# Antibody substitutions against a Dehalococcoidia aminotransferase domain

The target is an aminotransferase class I/classII large domain-containing protein from a Dehalococcoidia bacterium.

Target (residues unprefixed): MMEKFRIRRKIVHEGLNSIEGIDCRLPLGAFYAFPNISGTGLTSSEFAGKAFDEYGVALLSGTAFGKYGDNYIRISFANSEDNLSLAIDRLSKMIKDLH

Starting Fv (heavy chain H:, light chain L:, each numbered sequentially): VH: QVQLVQSGAEVKKPGSSVKVSCKASGGAIREIQVSWVRQAPGQGLEWMGWILPIVGRINYAQKFQGRVIITADESSNTAYMELNSLKSEDTAVYYCAKLDNSDDPSDPGGTQAPLDIWGQGTMVTVSS VL: DIVLTQTPLSLPVSLGDQASISCRSSQSLVDINGVNYLHWYLQKPGQSPKLLIYKASNRYSGVPDRFSGSGSGTDFTLKISRVEAEDLGVYFCSQGVNKSHRTFGAGTKLELK

Folding the sequences together gives this model.
Amino acid sequence: MMEKFRIRRKIVHEGLNSIEGIDCRLPLGAFYAFPNISGTGLTSSEFAGKAFDEYGVALLSGTAFGKYGDNYIRISFANSEDNLSLAIDRLSKMIKDLH
Amino acid sequence: QVQLVQSGAEVKKPGSSVKVSCKASGGAIREIQVSWVRQAPGQGLEWMGWILPIVGRINYAQKFQGRVIITADESSNTAYMELNSLKSEDTAVYYCAKLDNSDDPSDPGGTQAPLDIWGQGTMVTVSS
Amino acid sequence: DIVLTQTPLSLPVSLGDQASISCRSSQSLVDINGVNYLHWYLQKPGQSPKLLIYKASNRYSGVPDRFSGSGSGTDFTLKISRVEAEDLGVYFCSQGVNKSHRTFGAGTKLELK
Repeated sequence: MMEKFRIRRKIVHEGLNSIEGIDCRLPLGAFYAFPNISGTGLTSSEFAGKAFDEYGVALLSGTAFGKYGDNYIRISFANSEDNLSLAIDRLSKMIKDLH
Repeated sequence: QVQLVQSGAEVKKPGSSVKVSCKASGGAIREIQVSWVRQAPGQGLEWMGWILPIVGRINYAQKFQGRVIITADESSNTAYMELNSLKSEDTAVYYCAKLDNSDDPSDPGGTQAPLDIWGQGTMVTVSS
Repeated sequence: DIVLTQTPLSLPVSLGDQASISCRSSQSLVDINGVNYLHWYLQKPGQSPKLLIYKASNRYSGVPDRFSGSGSGTDFTLKISRVEAEDLGVYFCSQGVNKSHRTFGAGTKLELK
């Protein structure tokens, strides 16, 4: 059980950090990562909306935690390894498509 | 401590392909981010690409896009680099290298980390 | 692409000398968190490159304290306070600020006069 969460955390942490414009600190909690997406040129609401509407990745805008969360999104890693890898791939495509 | 051991030297003809192996010990290849770097005789270092096996992501330097294939195999604990359509200019020592893992919460780590552990290198000679 | 320009390309020294090697980047190597993704490697004759300094100024494990790195943004320096025979070889700077692309400087050969 703990090994599955360690691997899922590693997938999300290293996967998000492999995407240009996204900087994710090592998650301290068991279920969520809070990457900084300010390097993408999108606001957190634009990022979350585009990810859901156009790329099928459900995540939460950091503004859901107040106005100071605008550079961040929340992504859950309480999901299968395959689904997490797919989400990372879709987000990578989204960022490449901004050019 | 992770160690990376590469396959032996190869002599190839132009137009052929080479596949260099990089076997990990002291760590699981799935959890090791690997870059490939080459060095032509008397020349500097040239980055070719990386693989992040934990998520199955791969990135190639533009110069090698379409000619290079980088893979990792969990069952053999080995990463591979295949270079196709070889030319004499591809004569070089090919290195695999591991990205340093960071435990620092303030550091994003990942693909920006330095290359801390290098394989011994594989000489590939392309001659007519 | 980010171009790294090392100077000098060849640095003849006597043992015990100070040595200073410059790496200048065509673009800033500072990320959003203020981290300089500039790394230094030493390649001794017949060997693989070895990491010396990471993130501009941090010595890698086992690297003697006679090696120091400094600089920020576009200008970086590697210093060796007292050159020893084991320090001879080629020094490369490398950038990692771009997640999808790495580049290396052309190298600086540290050699005996």

All structures and binding changes here are computed predictions, not measurements.

## H:Ser106Phe and H:Gly109Asp

In CDR-H3, H:Ser106 grazes Arg25 and H:Gly109 grazes Asn17. Versus the starting design, our first reference, this variant is predicted to bind worse. The phenylalanine rests against Arg25, but the aspartate finds no steady partner and H:Pro108 loses its backbone hydrogen bond to Asn17. Replacing a flexible glycine may distort the loop.

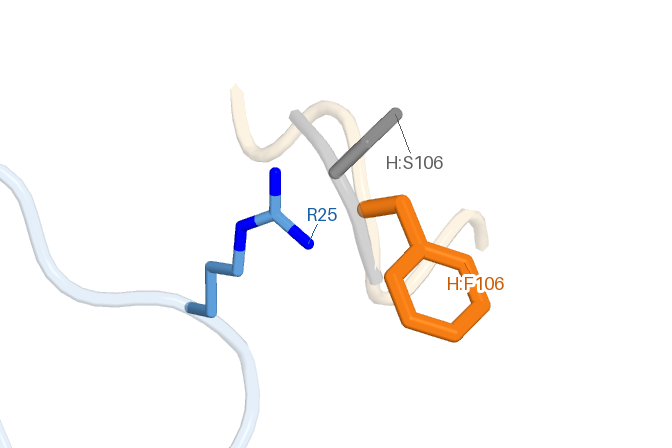
H:Ser106Phe beside Arg25, with the old side chain gray, the new one orange and target residues blue. In every panel, a dashed line is a polar contact in that particular model; a bond that most other predictions lack is treated as absent in the text.

## H:Ile54Leu and H:Asn101Ser

H:Ile54 in CDR-H2 lies against the helix carrying Ile7, Lys10 and Ile11, while H:Asn101 in CDR-H3 skims Glu14. By the model's reckoning, the variant is a stronger binder, and it becomes the reference.

Leucine keeps Lys10 and Ile11 but releases Ile7, and the serine has no lasting contact. H:Glu31 gains a salt bridge and backbone hydrogen bond with Lys10, and H:Gln33 a hydrogen bond to Glu14. The pair may seat the helix better for polar contacts.

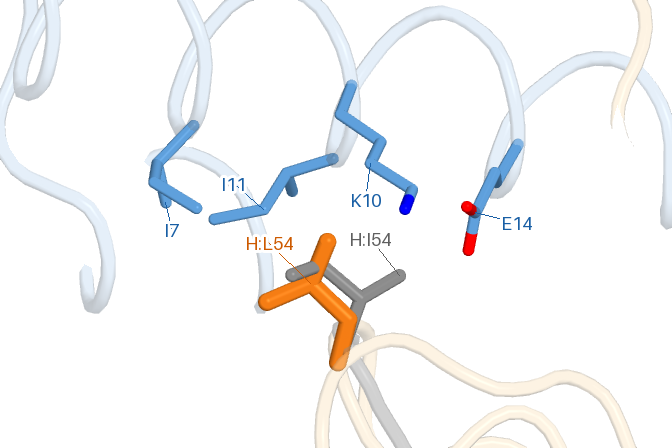
H:Ile54Leu among Ile7, Lys10, Ile11 and Glu14.

## H:Leu52Tyr, H:Leu54Tyr, H:Ser106Arg and L:Asn33Asp

H:Leu52 brushes Glu14 and Ser18, H:Leu54 covers Lys10 and Ile11, and H:Ser106 and L:Asn33 just reach Arg25. The variant is predicted to underperform the reference badly. The model cannot place it reliably, so crowding of the helix by the tyrosines is only a guess.

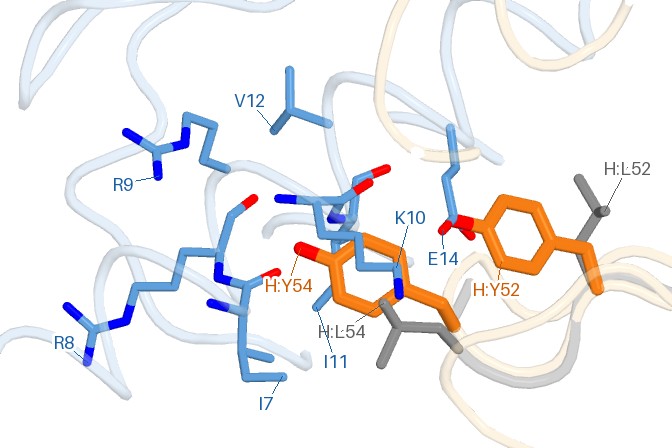
H:Leu54Tyr and H:Leu52Tyr laid onto the reference pose, near Ile7, Lys10, Ile11 and Glu14.

## L:Lys99Thr

L:Lys99 in CDR-L3 hydrogen-bonds to the backbone of Asn17, Ile19 and Ile22, contacts Glu20 and forms a salt bridge with Asp23. Per the model, the substitution probably impairs recognition.

Threonine only skims Asn17, Ser18 and Glu20, although L:Asn33 gains a hydrogen bond to Asp23. Lysine's long, positive side chain likely suits the backbone carbonyls exposed where the helix ends, which threonine is too short to reach.

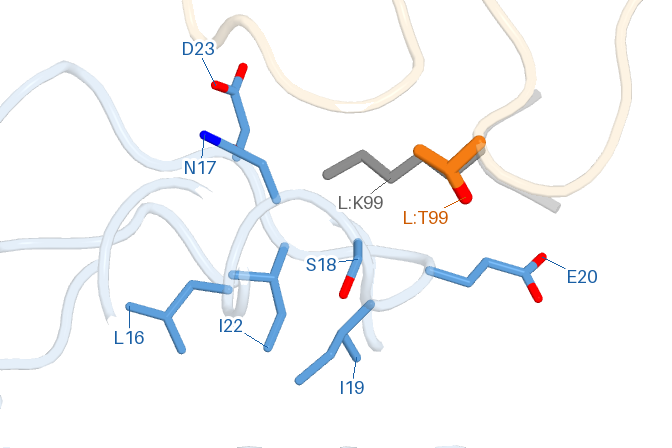
L:Lys99Thr near Asn17, Ser18, Ile19, Glu20, Ile22 and Asp23.

## H:Asp107Glu

H:Asp107 in CDR-H3 has only slight contact with His13. Predicted binding moves upward, making this the reference. Glutamate lightly touches Arg25 and Leu26 as well. Its extra length might bring the negative charge nearer Arg25, but these faint contacts don't really explain the gain.

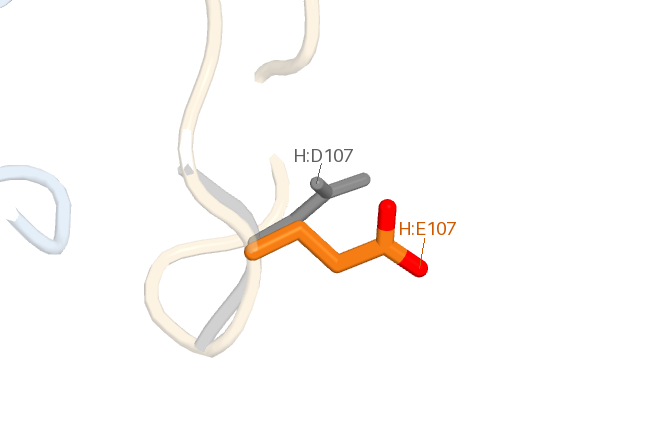
H:Asp107Glu, with no target residue close enough to draw.

## H:Leu54Gly and L:Ile32Asn

H:Leu54 sits against Lys10 and Ile11, and L:Ile32 in CDR-L1 grazes Asp23 and Ser38. The bottom line is much poorer predicted binding, with no trustworthy placement. Both substitutions remove hydrophobic surface, and glycine plausibly leaves Ile11 uncovered.

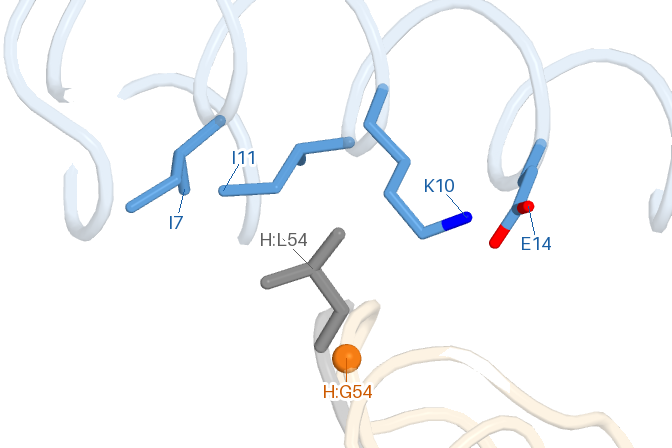
H:Leu54Gly beside Ile7, Lys10, Ile11 and Glu14.

## H:Val55Phe and H:Pro108Gln

H:Val55 nestles against Ile11, Glu14 and Gly15, while H:Pro108 skims His13, Asn17, Asp23 and Cys24. Versus the reference, the variant is predicted to bind far worse, and its position on the target is uncertain. Phenylalanine may be too large for the space over Gly15, or losing proline may loosen CDR-H3.

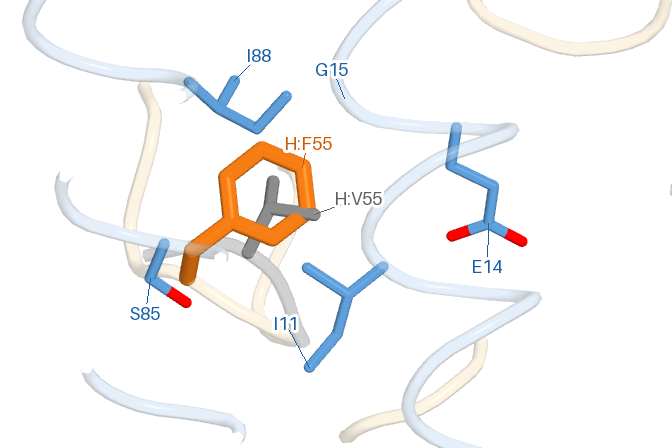
H:Val55Phe among Ile11, Glu14, Gly15, Ser85 and Ile88.

## H:Gln112Arg and H:Ala113Arg

In CDR-H3, H:Gln112 brushes Asp23 and H:Ala113 has no steady contact. The model reckons this variant a stronger binder, so both arginines enter the reference.

H:Arg112 forms a salt bridge with Asp23, while H:Arg113 stays unengaged. H:Trp50 settles against Ser18 and H:Leu52 against Glu14, which H:Gln33 and H:Val55 release. Positive charge near the acidic loop is a plausible reason for the gain.

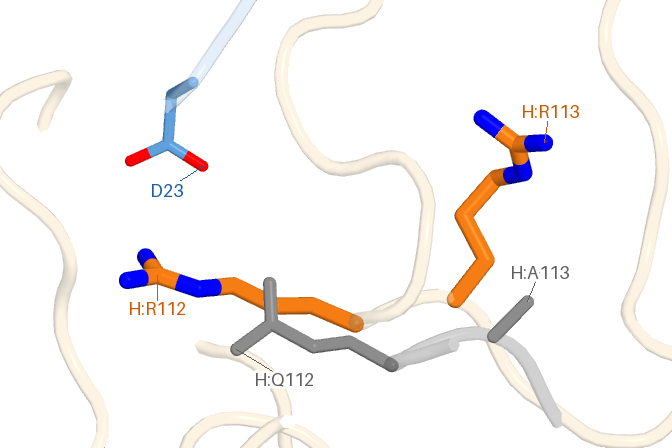
H:Gln112Arg and H:Ala113Arg with Asp23.

## H:Arg30Ser, H:Leu52Asn, H:Leu54Pro and H:Asp103Thr

H:Arg30 in CDR-H1 forms a salt bridge with Glu81. H:Leu52 lies against Glu14, H:Leu54 covers Lys10 and Ile11, and H:Asp103 grazes Leu26. The variant is predicted to fall far short of the reference, and no dependable complex emerges. Giving up the salt bridge and both leucines probably removes too much support.

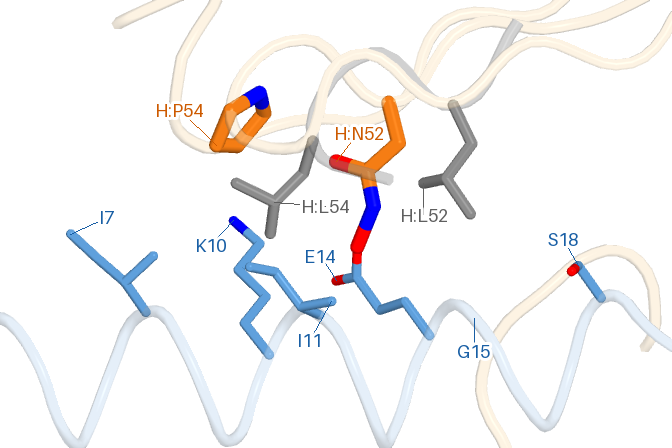
H:Leu54Pro and H:Leu52Asn near Ile7, Lys10, Ile11, Glu14, Gly15 and Ser18.

## H:Ser101Leu, H:Pro114Ile, L:Tyr37Arg and L:Asn98Ser

Of these residues, only L:Asn98 reaches the target, lightly, at Glu20. Per the model, the set probably enhances recognition, and all four are carried forward.

H:Leu101 now rests on Glu14, L:Ser98 still skims Glu20, and the other two stay unengaged. H:Asp103 gains a salt bridge with Arg25, while those from H:Glu31 to Lys10 and H:Arg112 to Asp23 disappear. Added packing and a repositioned CDR-H3 could explain the gain, though no single substitution can take credit.

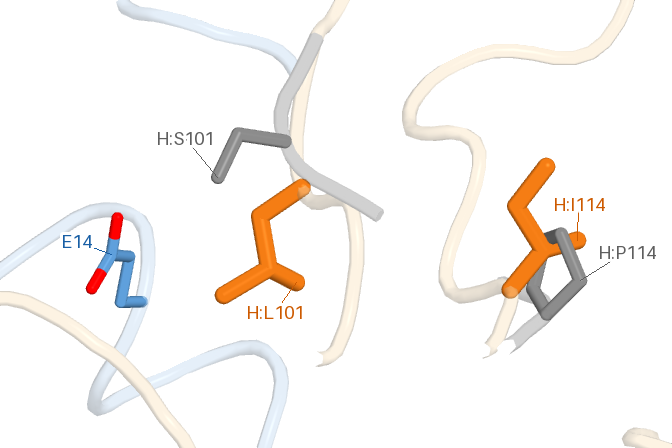
H:Ser101Leu and H:Pro114Ile with Glu14.

## H:Leu54Tyr

H:Leu54 still covers Lys10 and Ile11. With tyrosine there, predicted binding moves downward. The ring touches the same residues, and hydrogen bonds even appear from the H:Glu31 backbone to Lys10 and from L:Ser100 to Glu20. The contacts don't explain the drop, but a rigid, polar-tipped ring may fit less comfortably than leucine.

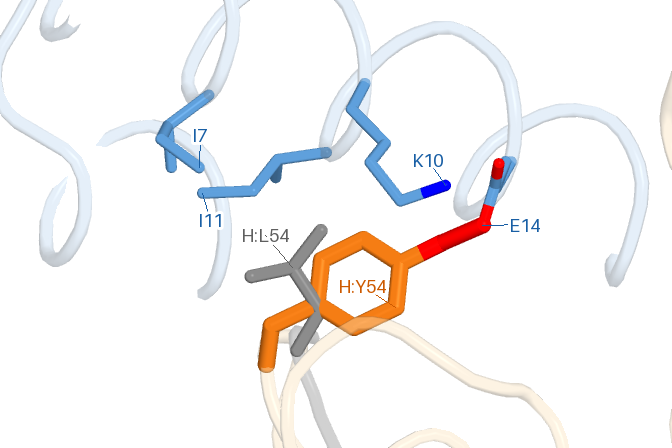
H:Leu54Tyr beside Ile7, Lys10, Ile11 and Glu14.

## H:Leu101Val

H:Leu101 leans on Glu14. The bottom line is that predicted binding is about the same, and the reference keeps leucine. Valine holds the Glu14 contact, and H:Val55 picks up Ser85. Either aliphatic side chain seems able to cover the glutamate's carbon stem.

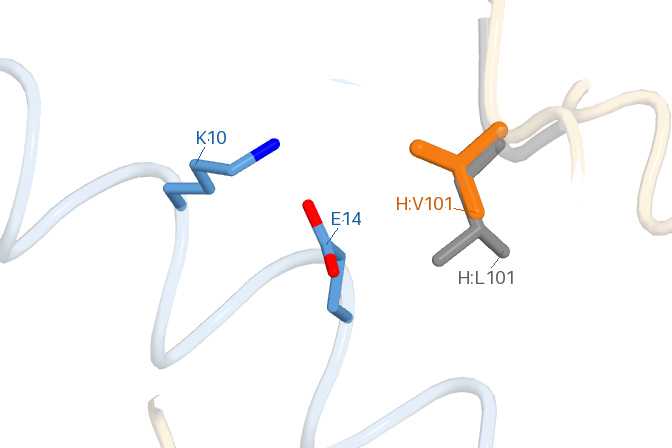
H:Leu101Val near Lys10 and Glu14.

## H:Arg57Thr and H:Gly110Gln

H:Arg57 in CDR-H2 hydrogen-bonds to Ser92 and to both the side chain and backbone of Ser18. H:Gly110 grazes Arg25. Versus the reference, the variant is predicted to bind far worse.

Threonine only brushes Asp89 and Ser92, and glutamine finds no partner. The H:Val55 contact with Gly15, the H:Asp103 salt bridge and the H:Thr111 hydrogen bond to His13 all go. Arginine's reach is probably needed to span the two helices, and the glycine substitution may also disturb CDR-H3.

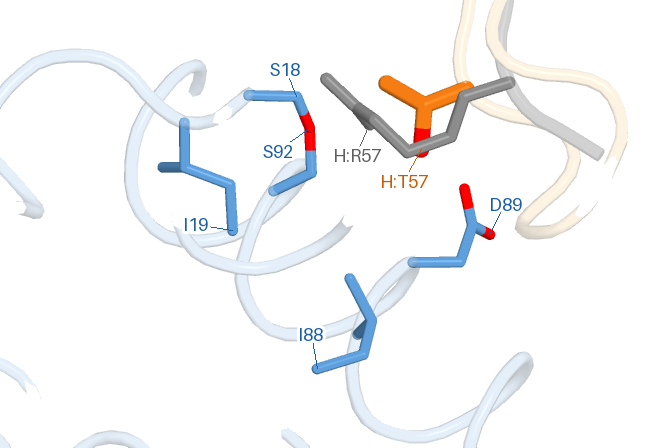
H:Arg57Thr among Ser18, Ile19, Ile88, Asp89 and Ser92.

## H:Leu54Ile, H:Ser102Lys, H:Asp103Tyr and H:Gly110Ser

H:Asp103 lies against Arg25 and Leu26, with a salt bridge to the former and a hydrogen bond to the latter's backbone. H:Leu54 covers Lys10 and Ile11, H:Gly110 skims Arg25, and H:Ser102 is unengaged. By the model's reckoning, this is a much weaker binder.

Isoleucine adds Ile7, lysine finds nothing and serine grazes Asp23. Tyrosine keeps the packing and hydrogen-bonds to Arg25 but cannot pair charges with it. H:Thr111 loses its hydrogen bonds to His13 and Cys24, so a disrupted CDR-H3 network is a likely cause.

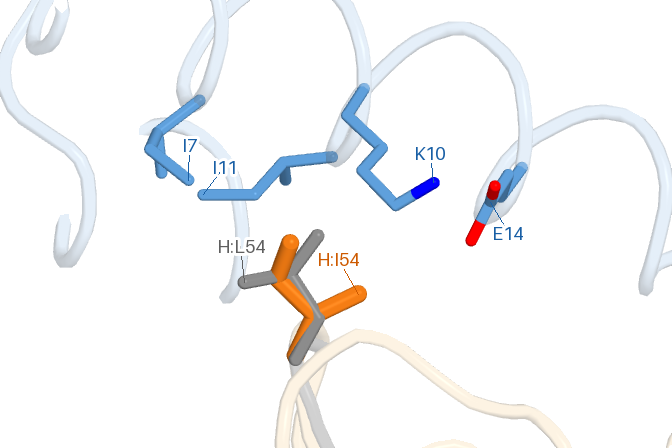
H:Leu54Ile beside Ile7, Lys10, Ile11 and Glu14.

## H:Leu54Phe, H:Leu101Ser, H:Asp103Trp and L:Ile32Asp

H:Leu54 contacts Lys10 and Ile11, H:Leu101 contacts Glu14, H:Asp103 holds Arg25 and Leu26, and L:Ile32 rests on Asp23. The variant is predicted to underperform the reference by a wide margin.

Phenylalanine adds Ile7 as H:Glu31 loses it, and serine still touches Glu14. Tryptophan lies against Leu26 and Leu28, abandoning Arg25. L:Asp32 leaves Asp23 and hydrogen-bonds to the Gly39 backbone. Losing the salt bridge and adding an acid near Asp23 may both hurt.

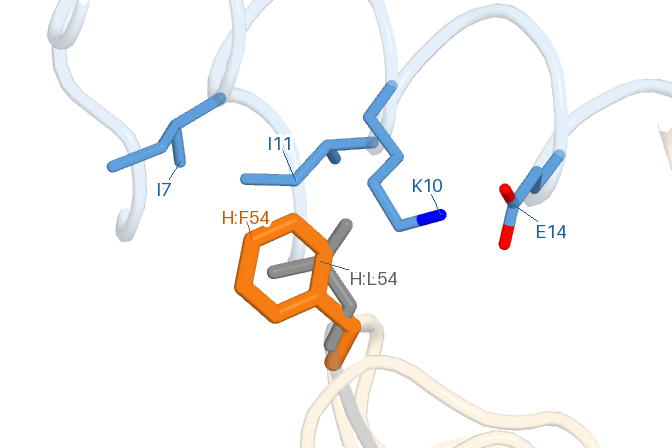
H:Leu54Phe beside Ile7, Lys10, Ile11 and Glu14.

## H:Leu52Gly, H:Leu101Pro, H:Asp104Gly and H:Thr111Ile

Both leucines touch Glu14, H:Asp104 skims Arg25, and H:Thr111 hydrogen-bonds to His13 and the Cys24 backbone. Per the model, the set probably impairs recognition.

H:Gly52 loses Glu14, proline keeps it, and H:Gly104 still skims Arg25. Isoleucine, lacking a hydroxyl, moves against Asn17. New hydrogen bonds from H:Gln33 to Glu14 and H:Asp103 to His13 apparently fail to compensate.

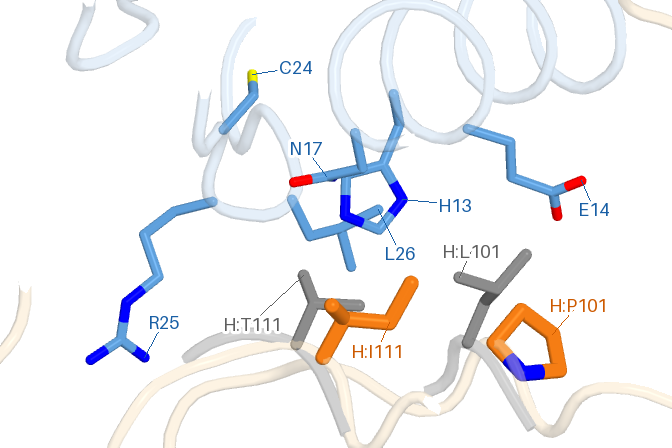
H:Thr111Ile and H:Leu101Pro among His13, Glu14, Asn17, Cys24, Arg25 and Leu26.

## H:Ala28Ser, H:Leu54Ile, H:Gly110Ser and L:Ser98Asp

H:Ala28 is unengaged, H:Leu54 covers Lys10 and Ile11, H:Gly110 brushes Arg25, and L:Ser98 brushes Glu20. Predicted binding moves downward.

Neither new serine holds a contact, isoleucine again adds Ile7, and L:Asp98 puts like charge beside Glu20. H:Asp103 loses its packing and H:Thr111 its bond to His13, while H:Leu101 gains Asn17 and L:Ser100 bonds to Glu20. Repulsion and a shifted CDR-H3 are plausible causes.

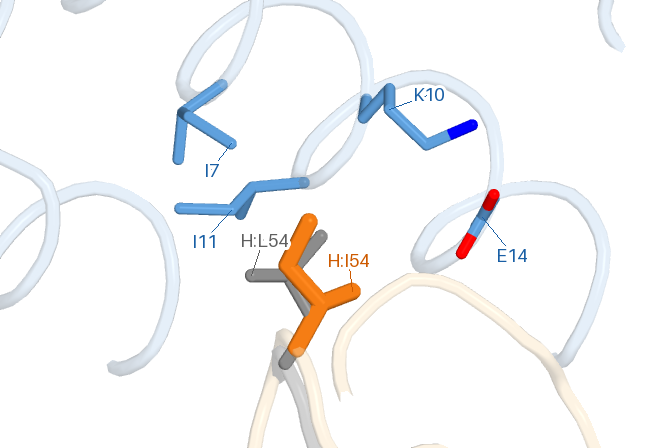
H:Leu54Ile with Ile7, Lys10, Ile11 and Glu14.

## What this target wants from a binder

The best design carries H:Ile54Leu, H:Asn101Leu, H:Asp107Glu, H:Gln112Arg, H:Ala113Arg, H:Pro114Ile, L:Tyr37Arg and L:Asn98Ser. It is predicted to bind far better than the start, with a confidently modelled interface.

Final sequence: VH: QVQLVQSGAEVKKPGSSVKVSCKASGGAIREIQVSWVRQAPGQGLEWMGWILPLVGRINYAQKFQGRVIITADESSNTAYMELNSLKSEDTAVYYCAKLDLSDDPSEPGGTRRILDIWGQGTMVTVSS VL: DIVLTQTPLSLPVSLGDQASISCRSSQSLVDINGVNRLHWYLQKPGQSPKLLIYKASNRYSGVPDRFSGSGSGTDFTLKISRVEAEDLGVYFCSQGVSKSHRTFGAGTKLELK

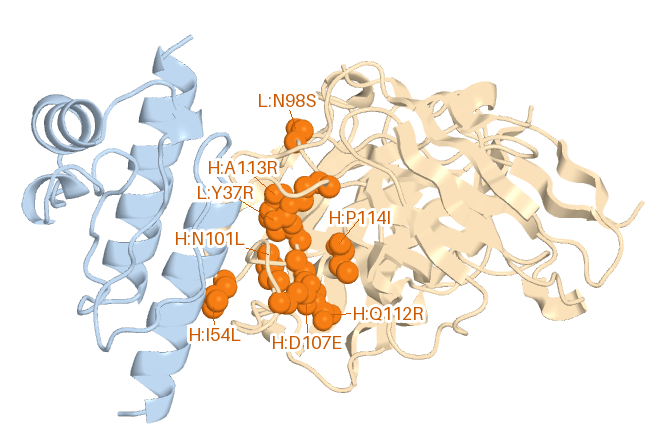
The final complex, with the target pale blue, the binder pale orange and the changed side chains as orange spheres.

Along the Lys10 to Gly15 helix face, the predictions favor medium-sized aliphatic side chains: leucine at H:52 and H:54, valine at H:55, and leucine or valine at H:101. Around that patch, H:Arg30 pairs with Glu81, H:Glu31 pairs with Arg6, and H:Arg57 links Ser18 to Ser92.

At the helix end and following loop, they favor lysine at L:99 for the exposed backbone, aspartate at H:103 for Arg25, and threonine's hydroxyl at H:111 for His13 and Cys24. The longer acid at H:107 is also preferred.

They disfavor tyrosine at H:54 and threonine at L:99, each tested alone. Evidence from combined substitutions also argues against aromatics in place of the CDR-H2 aliphatics or H:Asp103, replacing H:Gly109 or H:Gly110, and adding acids near Glu20 or Asp23.